Engineer: The target is a DUF3574 domain-containing protein from Burkholderiales.

Target sequence: MQLMSNVRRRRNKMPRYLLAIFAFAAITQSGCAIHGQARCPSGEQASTNELTYFGTAKPGGVVSPEEWASYLAKSVTPRFPAGLSVWPAAGQWQSAQGSIVKEASFVLSLVYTPSEANEVAIRALVSEYKLQFQQEAVLRVKSHVCVSL

Starting minibinder sequence: MTLVLKITDEKFEEVEEDIREYIRKTKDKKLKKNLKFGIEEVPESDSFYDEDLGYPYYIFFIFDDKDDMENFKEFLESFEGVKIIEA

This is the structural model for those sequences.
Amino acid sequence: MQLMSNVRRRRNKMPRYLLAIFAFAAITQSGCAIHGQARCPSGEQASTNELTYFGTAKPGGVVSPEEWASYLAKSVTPRFPAGLSVWPAAGQWQSAQGSIVKEASFVLSLVYTPSEANEVAIRALVSEYKLQFQQEAVLRVKSHVCVSL
Amino acid sequence: MTLVLKITDEKFEEVEEDIREYIRKTKDKKLKKNLKFGIEEVPESDSFYDEDLGYPYYIFFIFDDKDDMENFKEFLESFEGVKIIEA
Repeated sequence: MQLMSNVRRRRNKMPRYLLAIFAFAAITQSGCAIHGQARCPSGEQASTNELTYFGTAKPGGVVSPEEWASYLAKSVTPRFPAGLSVWPAAGQWQSAQGSIVKEASFVLSLVYTPSEANEVAIRALVSEYKLQFQQEAVLRVKSHVCVSL
Repeated sequence: MTLVLKITDEKFEEVEEDIREYIRKTKDKKLKKNLKFGIEEVPESDSFYDEDLGYPYYIFFIFDDKDDMENFKEFLESFEGVKIIEA
């Protein structure tokens, strides 16, 4: 949703030289922010475990098993060929009107090394799903994990 | 095939307007009818990958044809304050 970004920037925009002054001060402390990296035992790699939940309801119908299989093959596998897991799920949530909405979904499980390239790849495959199947949101859940093979 | 444009906060409005104007004015009938794109803002509070703090806006352009993607990429390369990633 882009409407809030325009309002946010205009309302919250301070004089740029004031923001730049604070940004420079924050840069001098960047070394102190190195604390959030998970440490793993020897022989294990720090990785991200991502669960991405794809709803199947769309205007005029549902995402078919064939459409899902095609999406997986064309959008997900080429970006994460080393491995992925997928399973069907039953989703449920409360609508804005208070009713319980139920929807079949697919859960994509990926384990990957954190990087800009992997983050962009995941955002790209999510964007492709949203545009192809007219979805407003795809739930992403990330965990920091230690991995061995 | 997806081109990903990462944009600074300062340049986002100008870049978005220029992209929409380019699409409106283009005589490339295939591009005008077929280009699909989405826009996402990554919140400043999202600390996953510190690199995103400088480029909070993403535009994803989806192409079926590599030549169409390469041609559109040349247009995107004219912008300041962006990173272009083939994903």

Analyst: All structures and binding effects here are computed, so experiments might show something different.

Engineer: The first trial is D9G, in the binder's first helix, where Asp9 has no stable contact with the target. What happens?

Analyst: Predicted binding is essentially unchanged. The binder shifts position, but Gly9 finds no partner either, so the starting design remains the parent sequence.

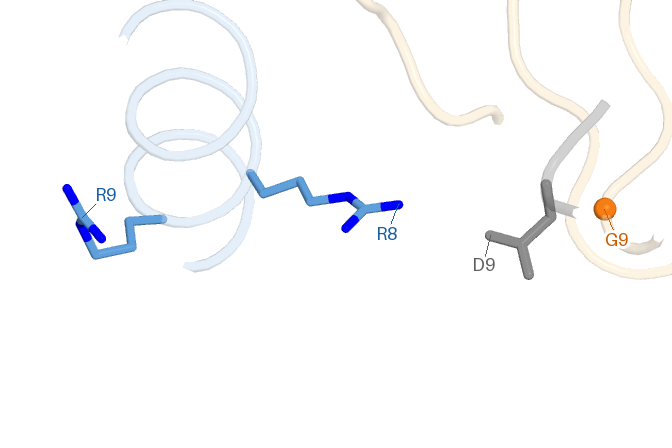
D9G near target Arg8 and Arg9, with the old side chain gray, the new one orange and target residues blue. In every panel, a dashed line is a polar contact in that particular model; the discussion ignores those that don't recur across predictions.

Engineer: What about K6E with E40V? Binder Lys6, on the first strand, forms a salt bridge with target Glu116, while Glu40, in the second helix, pairs with target Arg123 and Lys130.

Analyst: The pair is predicted to weaken binding greatly and is dropped. The model cannot place the binder reliably. Glu6 may repel target Glu116, and valine cannot form salt bridges, but their separate effects are unknown.

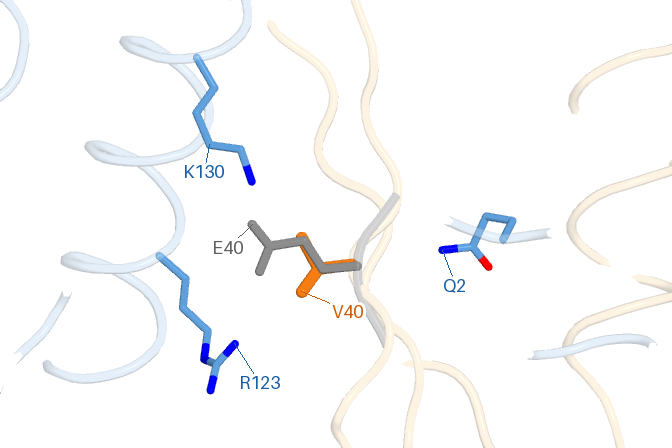
E40V laid onto the earlier pose, with target Gln2, Arg123 and Lys130.

Engineer: E41D shortens a second-helix side chain that has no lasting target contact. Does that matter?

Analyst: Predicted binding is improved, and E41D joins the parent sequence. Asp41 also lacks a steady partner, so the effect may be indirect. The binder moves, bringing its Lys6 against target Glu116 and its Phe48 against Ser115 and Glu116. Meanwhile, its Asp46 loses target Arg123 and its Phe60 loses Ser127.

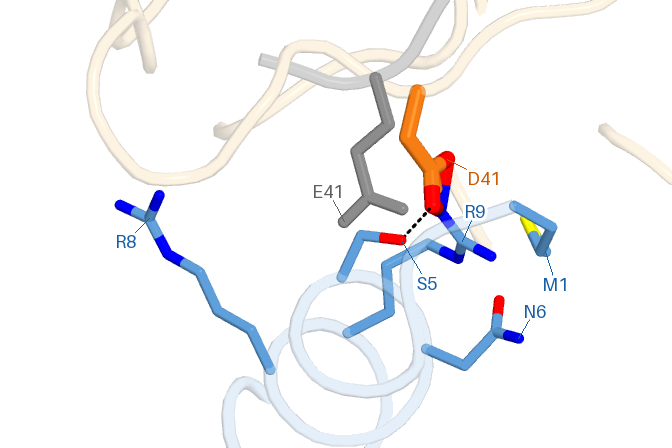
E41D with target Met1, Ser5, Asn6, Arg8 and Arg9.

Engineer: Next, D41N comes with F48W. Binder Phe48, on the second strand, rests against target Ser115, Glu116 and Glu119.

Analyst: By the model, binding is about as likely as before, and neither substitution is kept. Asn41 grazes target Arg123, Trp48 retains Ser115 and Glu116, and binder Phe60 gains target Val120. The larger ring brings no evident benefit in this pairing.

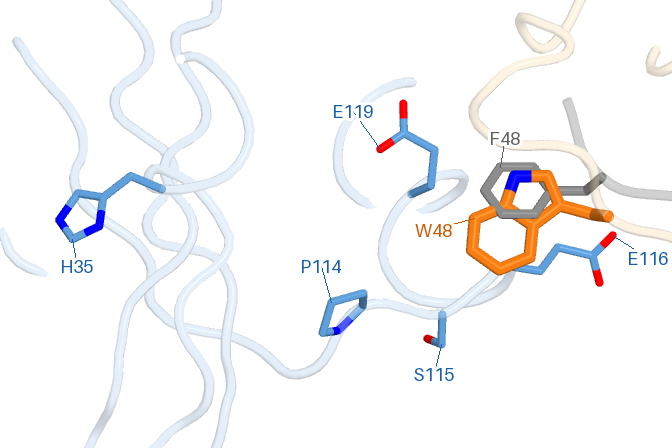
F48W with target residues including Ser115, Glu116 and Glu119.

Engineer: And if F48D replaces that same ring with an acid?

Analyst: Predicted binding is reduced, so Phe48 stays. In a shifted pose, Asp48 forms a salt bridge with target Lys142, and binder Phe12 and Glu16 reach target Arg8. However, binder Tyr58 loses its hydrogen bond to target Glu116 and its contact with Val120. Those losses, with the ring's own packing, probably outweigh the gains.

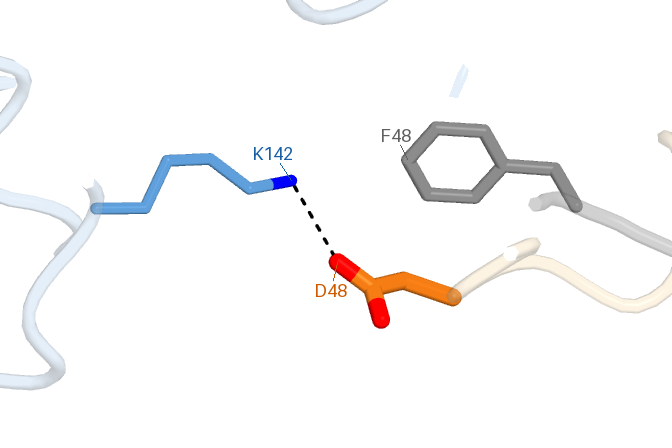
F48D with target Lys142, the old binder laid onto the new pose.

Engineer: How do P43L and P56F fare together? Binder Pro43, in the second helix, only brushes target Arg123, and Pro56, on the third strand, has no regular partner.

Analyst: They are predicted to boost binding greatly, and both enter the parent sequence. Leu43 lies against target Arg9, while Phe56 makes no stable contact. The binder resettles, with its Asn34 on target Leu131 and its Phe37 on Ser127 and Lys130, while its Phe48 leaves its earlier partners. Proline lacks a backbone hydrogen-bond donor, so replacing it may favor a more regular helix or strand, though neither substitution can take sole credit.

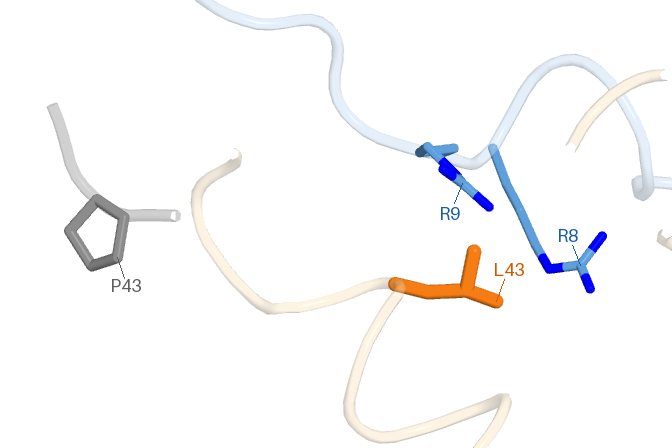
P43L with target Arg8 and Arg9, the old binder laid onto the new pose.

Engineer: Binder Phe48 now leans on target Arg123. What does F48M do?

Analyst: It leaves predicted binding about level and is not retained. Met48 only skims target Arg123, but binder Tyr58 moves against that arginine, perhaps compensating.

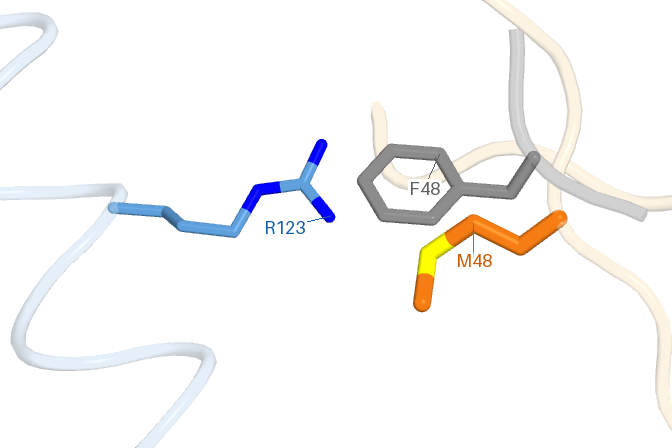
F48M beside target Arg123.

Engineer: R20W puts a large aromatic group in the binder's first helix, where Arg20 has no persistent target contact. What follows?

Analyst: There is no real change in predicted binding, and Arg20 stays. Trp20 makes only glancing contact with target Met1, probably burying too little surface to help.

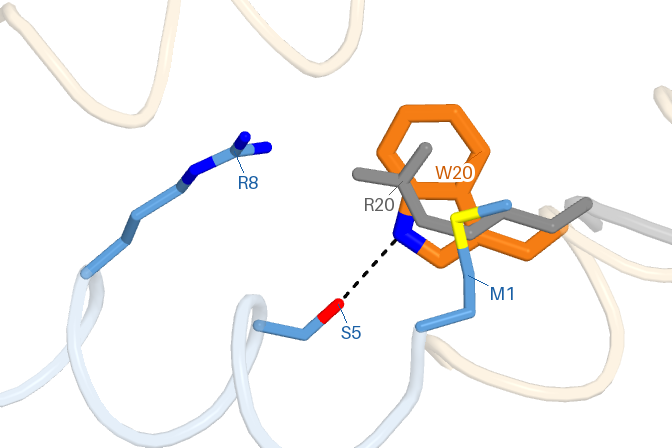
R20W with target Met1, Ser5 and Arg8.

Engineer: In the same helix, Phe12 also lacks a steady partner. What about F12L?

Analyst: Predicted binding is effectively unchanged, so the parent sequence stands. Although the pose moves, Leu12 does not engage the target, and this exchange of hydrophobic side chains seems tolerated.

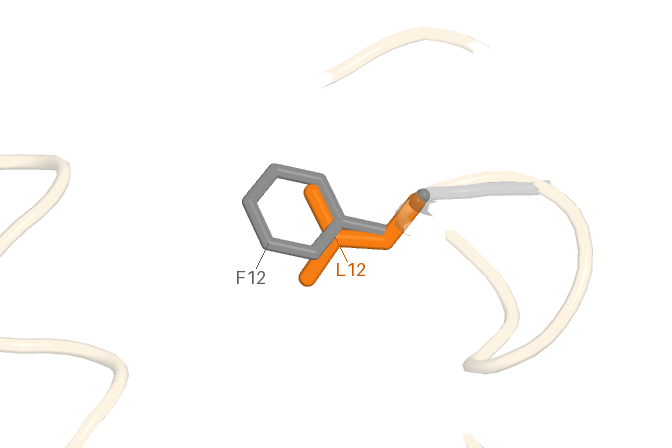
F12L, the old binder laid onto the new pose, with no target residue close enough to draw.

Engineer: Y57D adds a charge to the binder's third strand, where Tyr57 lightly touches target Asn12. How does it fare?

Analyst: The variant is about equally likely to bind, by the model, and is set aside. Asp57 forms salt bridges with target Arg10 and Lys13, while binder Tyr55 loses its packing against target Pro15 and Arg16. These changes may cancel, or contacts with this stretch may simply be worth little.

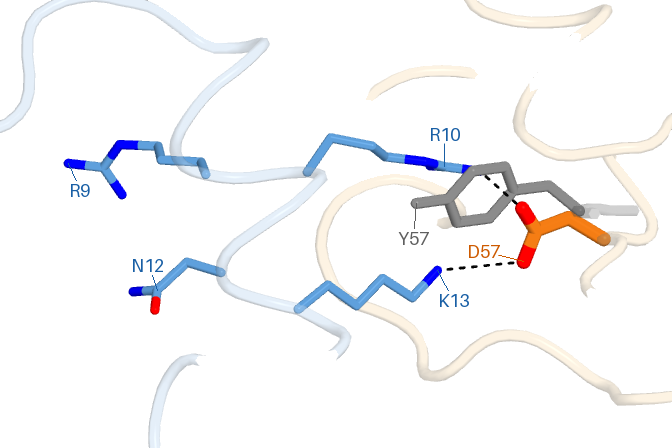
Y57D with target Arg9, Arg10, Asn12 and Lys13.

Engineer: In the current parent sequence, Asp9 has a salt bridge to target Arg11. What if D9E lengthens it?

Analyst: Predicted binding holds about steady, and Asp9 is retained. Glu9 keeps the charge but loses the bridge as the binder shifts, suggesting that this pairing contributes little.

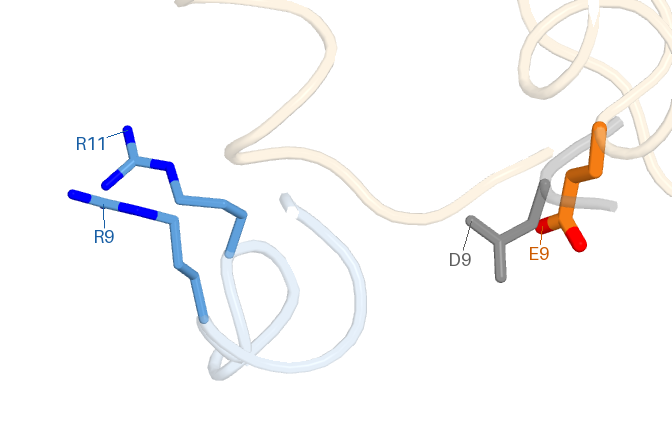
D9E with target Arg9 and Arg11.

Engineer: The next trial combines T2I and Y49S. Binder Thr2, on the first strand, touches target Ala124 and hydrogen-bonds to Glu128. Binder Tyr49, on the second strand, sits against target Leu19.

Analyst: Predicted binding is sharply reduced, and both are discarded. Ile2 touches target Ala124 and Glu128 but has no hydroxyl for the hydrogen bond, and Ser49 holds no contact. In the altered pose, binder Tyr58 also loses packing against target Glu116, as does Tyr55 against target Pro15. The missing hydrogen bond, the missing ring or both could be responsible.

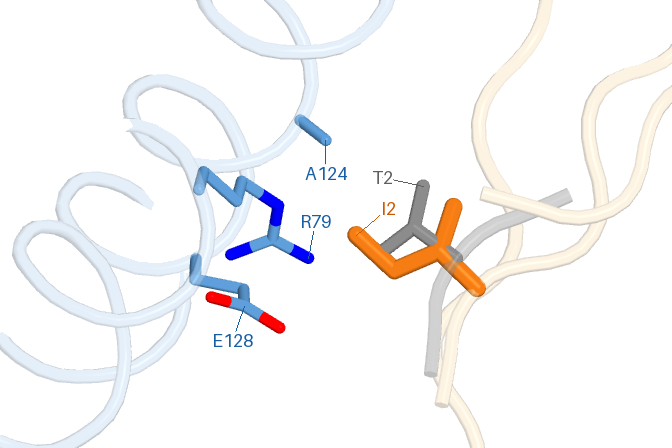
T2I with target Arg79, Ala124 and Glu128.

Engineer: L43S puts a small polar residue where the binder's leucine meets target Arg9. What is the effect?

Analyst: Binding is predicted to stay much the same, and Leu43 remains. Ser43 just brushes target Arg11. This suggests that the earlier gain owes less to leucine's side chain than to removing Pro43, to P56F or to both.

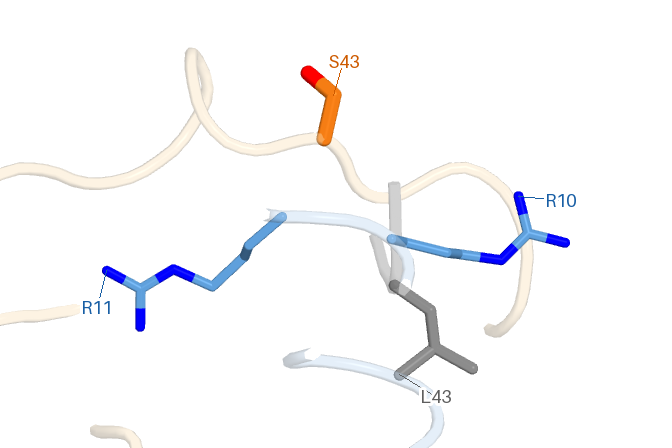
L43S with target Arg10 and Arg11, the old binder laid onto the new pose.

Engineer: And Y55T? On the binder's third strand, Tyr55 lies against target Pro15 and Arg16 and hydrogen-bonds to their backbone.

Analyst: Predicted binding is about unchanged, so the substitution is not adopted. Thr55 keeps none of those interactions, which implies that they are dispensable.

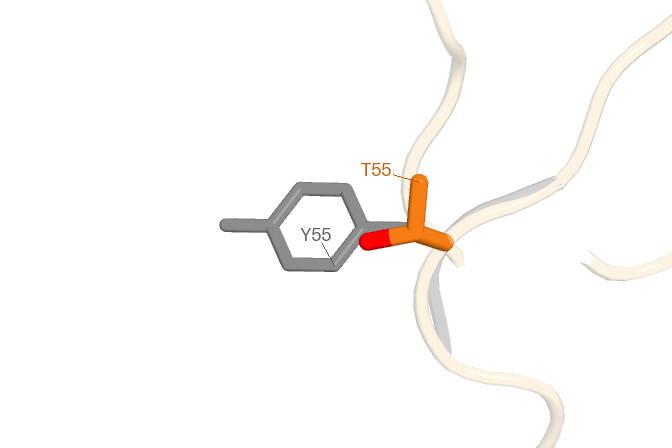
Y55T, the old binder laid onto the new pose, with no target residue near enough to show.

Engineer: D9Q removes the binder charge that pairs with target Arg11. What does the model say?

Analyst: It predicts no appreciable change in binding, and the parent sequence stays. Gln9 has no lasting contact. As with D9E, the bridge appears unnecessary.

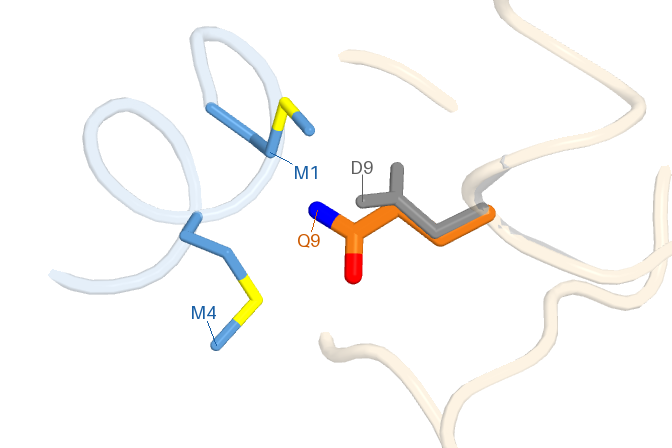
D9Q with target Met1 and Met4, the old binder laid onto the new pose.

Engineer: F48D comes up again, now with binder Phe48 resting on target Arg123. What happens here?

Analyst: It is predicted to strengthen binding and joins the parent sequence. Asp48 forms a salt bridge with target Arg123, and the pose holds, though binder Tyr55 loses packing against target Pro15. Context probably explains the reversal: earlier, this position faced a patch containing two glutamates, whereas now it already faces a positive charge.

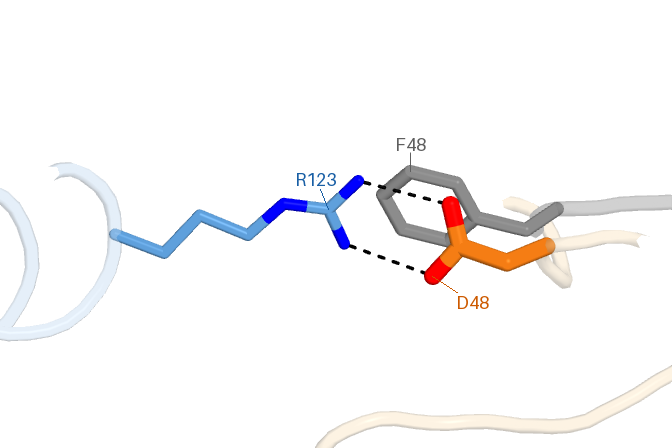
F48D beside target Arg123.

Engineer: What about L43E with I85L? Binder Leu43 now only grazes target Arg8, and Ile85, on the fourth strand, sits against target Val120.

Analyst: Together they are predicted to diminish binding, so neither is kept. Glu43 has no stable partner, Leu85 touches target Glu116 and Val120, and binder Phe60 slips off target Ser127. Leucine's different branching or the added charge may disturb the fit, but this trial cannot separate them.

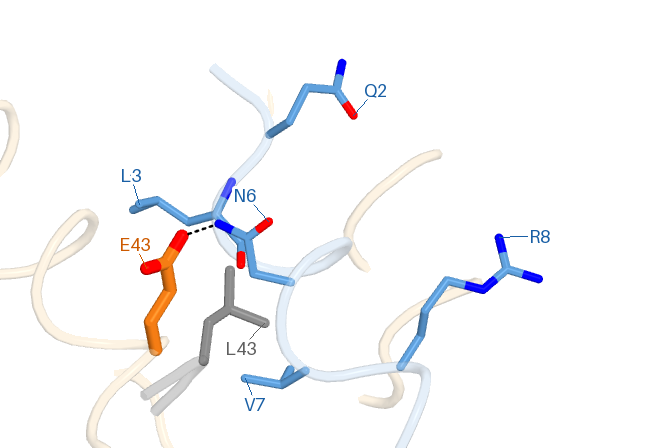
L43E with target Gln2, Leu3, Asn6, Val7 and Arg8.

Engineer: A87P alters the end of the binder's fourth strand. Ala87 touches target Val120, and its backbone hydrogen-bonds to target Arg79. What results?

Analyst: Predicted binding is practically the same, and Ala87 stays. Pro87 loses the hydrogen bond but contacts target Val120 and Ala124, possibly an even trade.

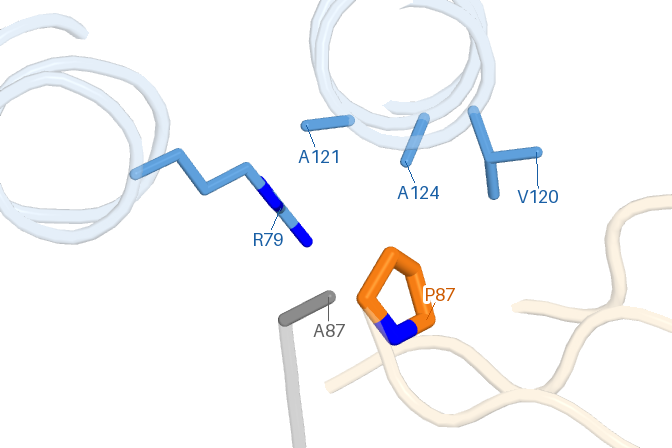
A87P with target Arg79, Val120, Ala121 and Ala124.

Engineer: Which design is best overall?

Analyst: The one carrying E41D, P43L, F48D and P56F. By the model, it is far more likely to bind than the starting design, and its interface is confidently predicted.

Final sequence: MTLVLKITDEKFEEVEEDIREYIRKTKDKKLKKNLKFGIEDVLESDSDYDEDLGYFYYIFFIFDDKDDMENFKEFLESFEGVKIIEA

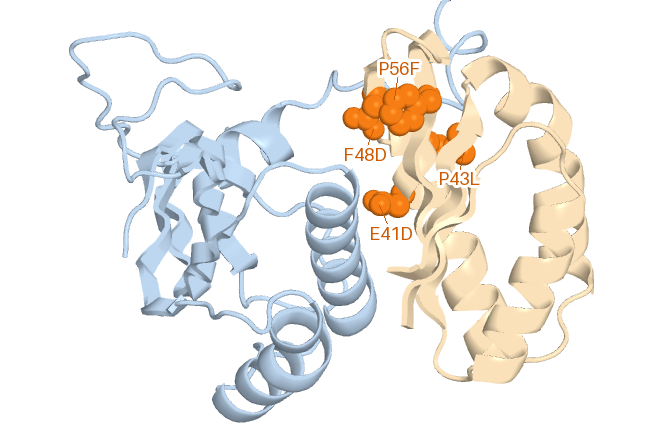
The final complex, with the target pale blue, the binder pale orange and side chains that differ from the start as orange spheres.

Engineer: What does this target want from a binder?

Analyst: The predictions favor hydrophobic cover over the target's helical surface from Glu116 to Leu131. Binder Val4, Tyr58, Ile85 and Ala87 gather around target Val120. Binder Phe60 covers target Arg123, Ala124 and Ser127, while binder Asn34, Phe37 and Ile62 meet target Leu131. Most of these positions are never varied, so their roles are inferred from the modelled structure.

Around that patch, the favored design matches polar partners. Its Lys6 and Lys83 offer positive charges to target Glu116, and its short acids Asp41 and Asp48 pair with target Lys130 and Arg123, respectively. Its Thr2 hydrogen-bonds to target Glu128, and its Tyr58 to Glu116. The predictions also favor replacing the binder's prolines at 43 and 56 together.

They disfavor K6E with E40V, T2I with Y49S, and L43E with I85L, as well as an acid at binder position 48 when that site faces the target's glutamates. Contacts with the target's N-terminal stretch, from Met1 to Arg16, often come and go with little effect on predicted binding, so preserving the fit along the helix appears to matter more.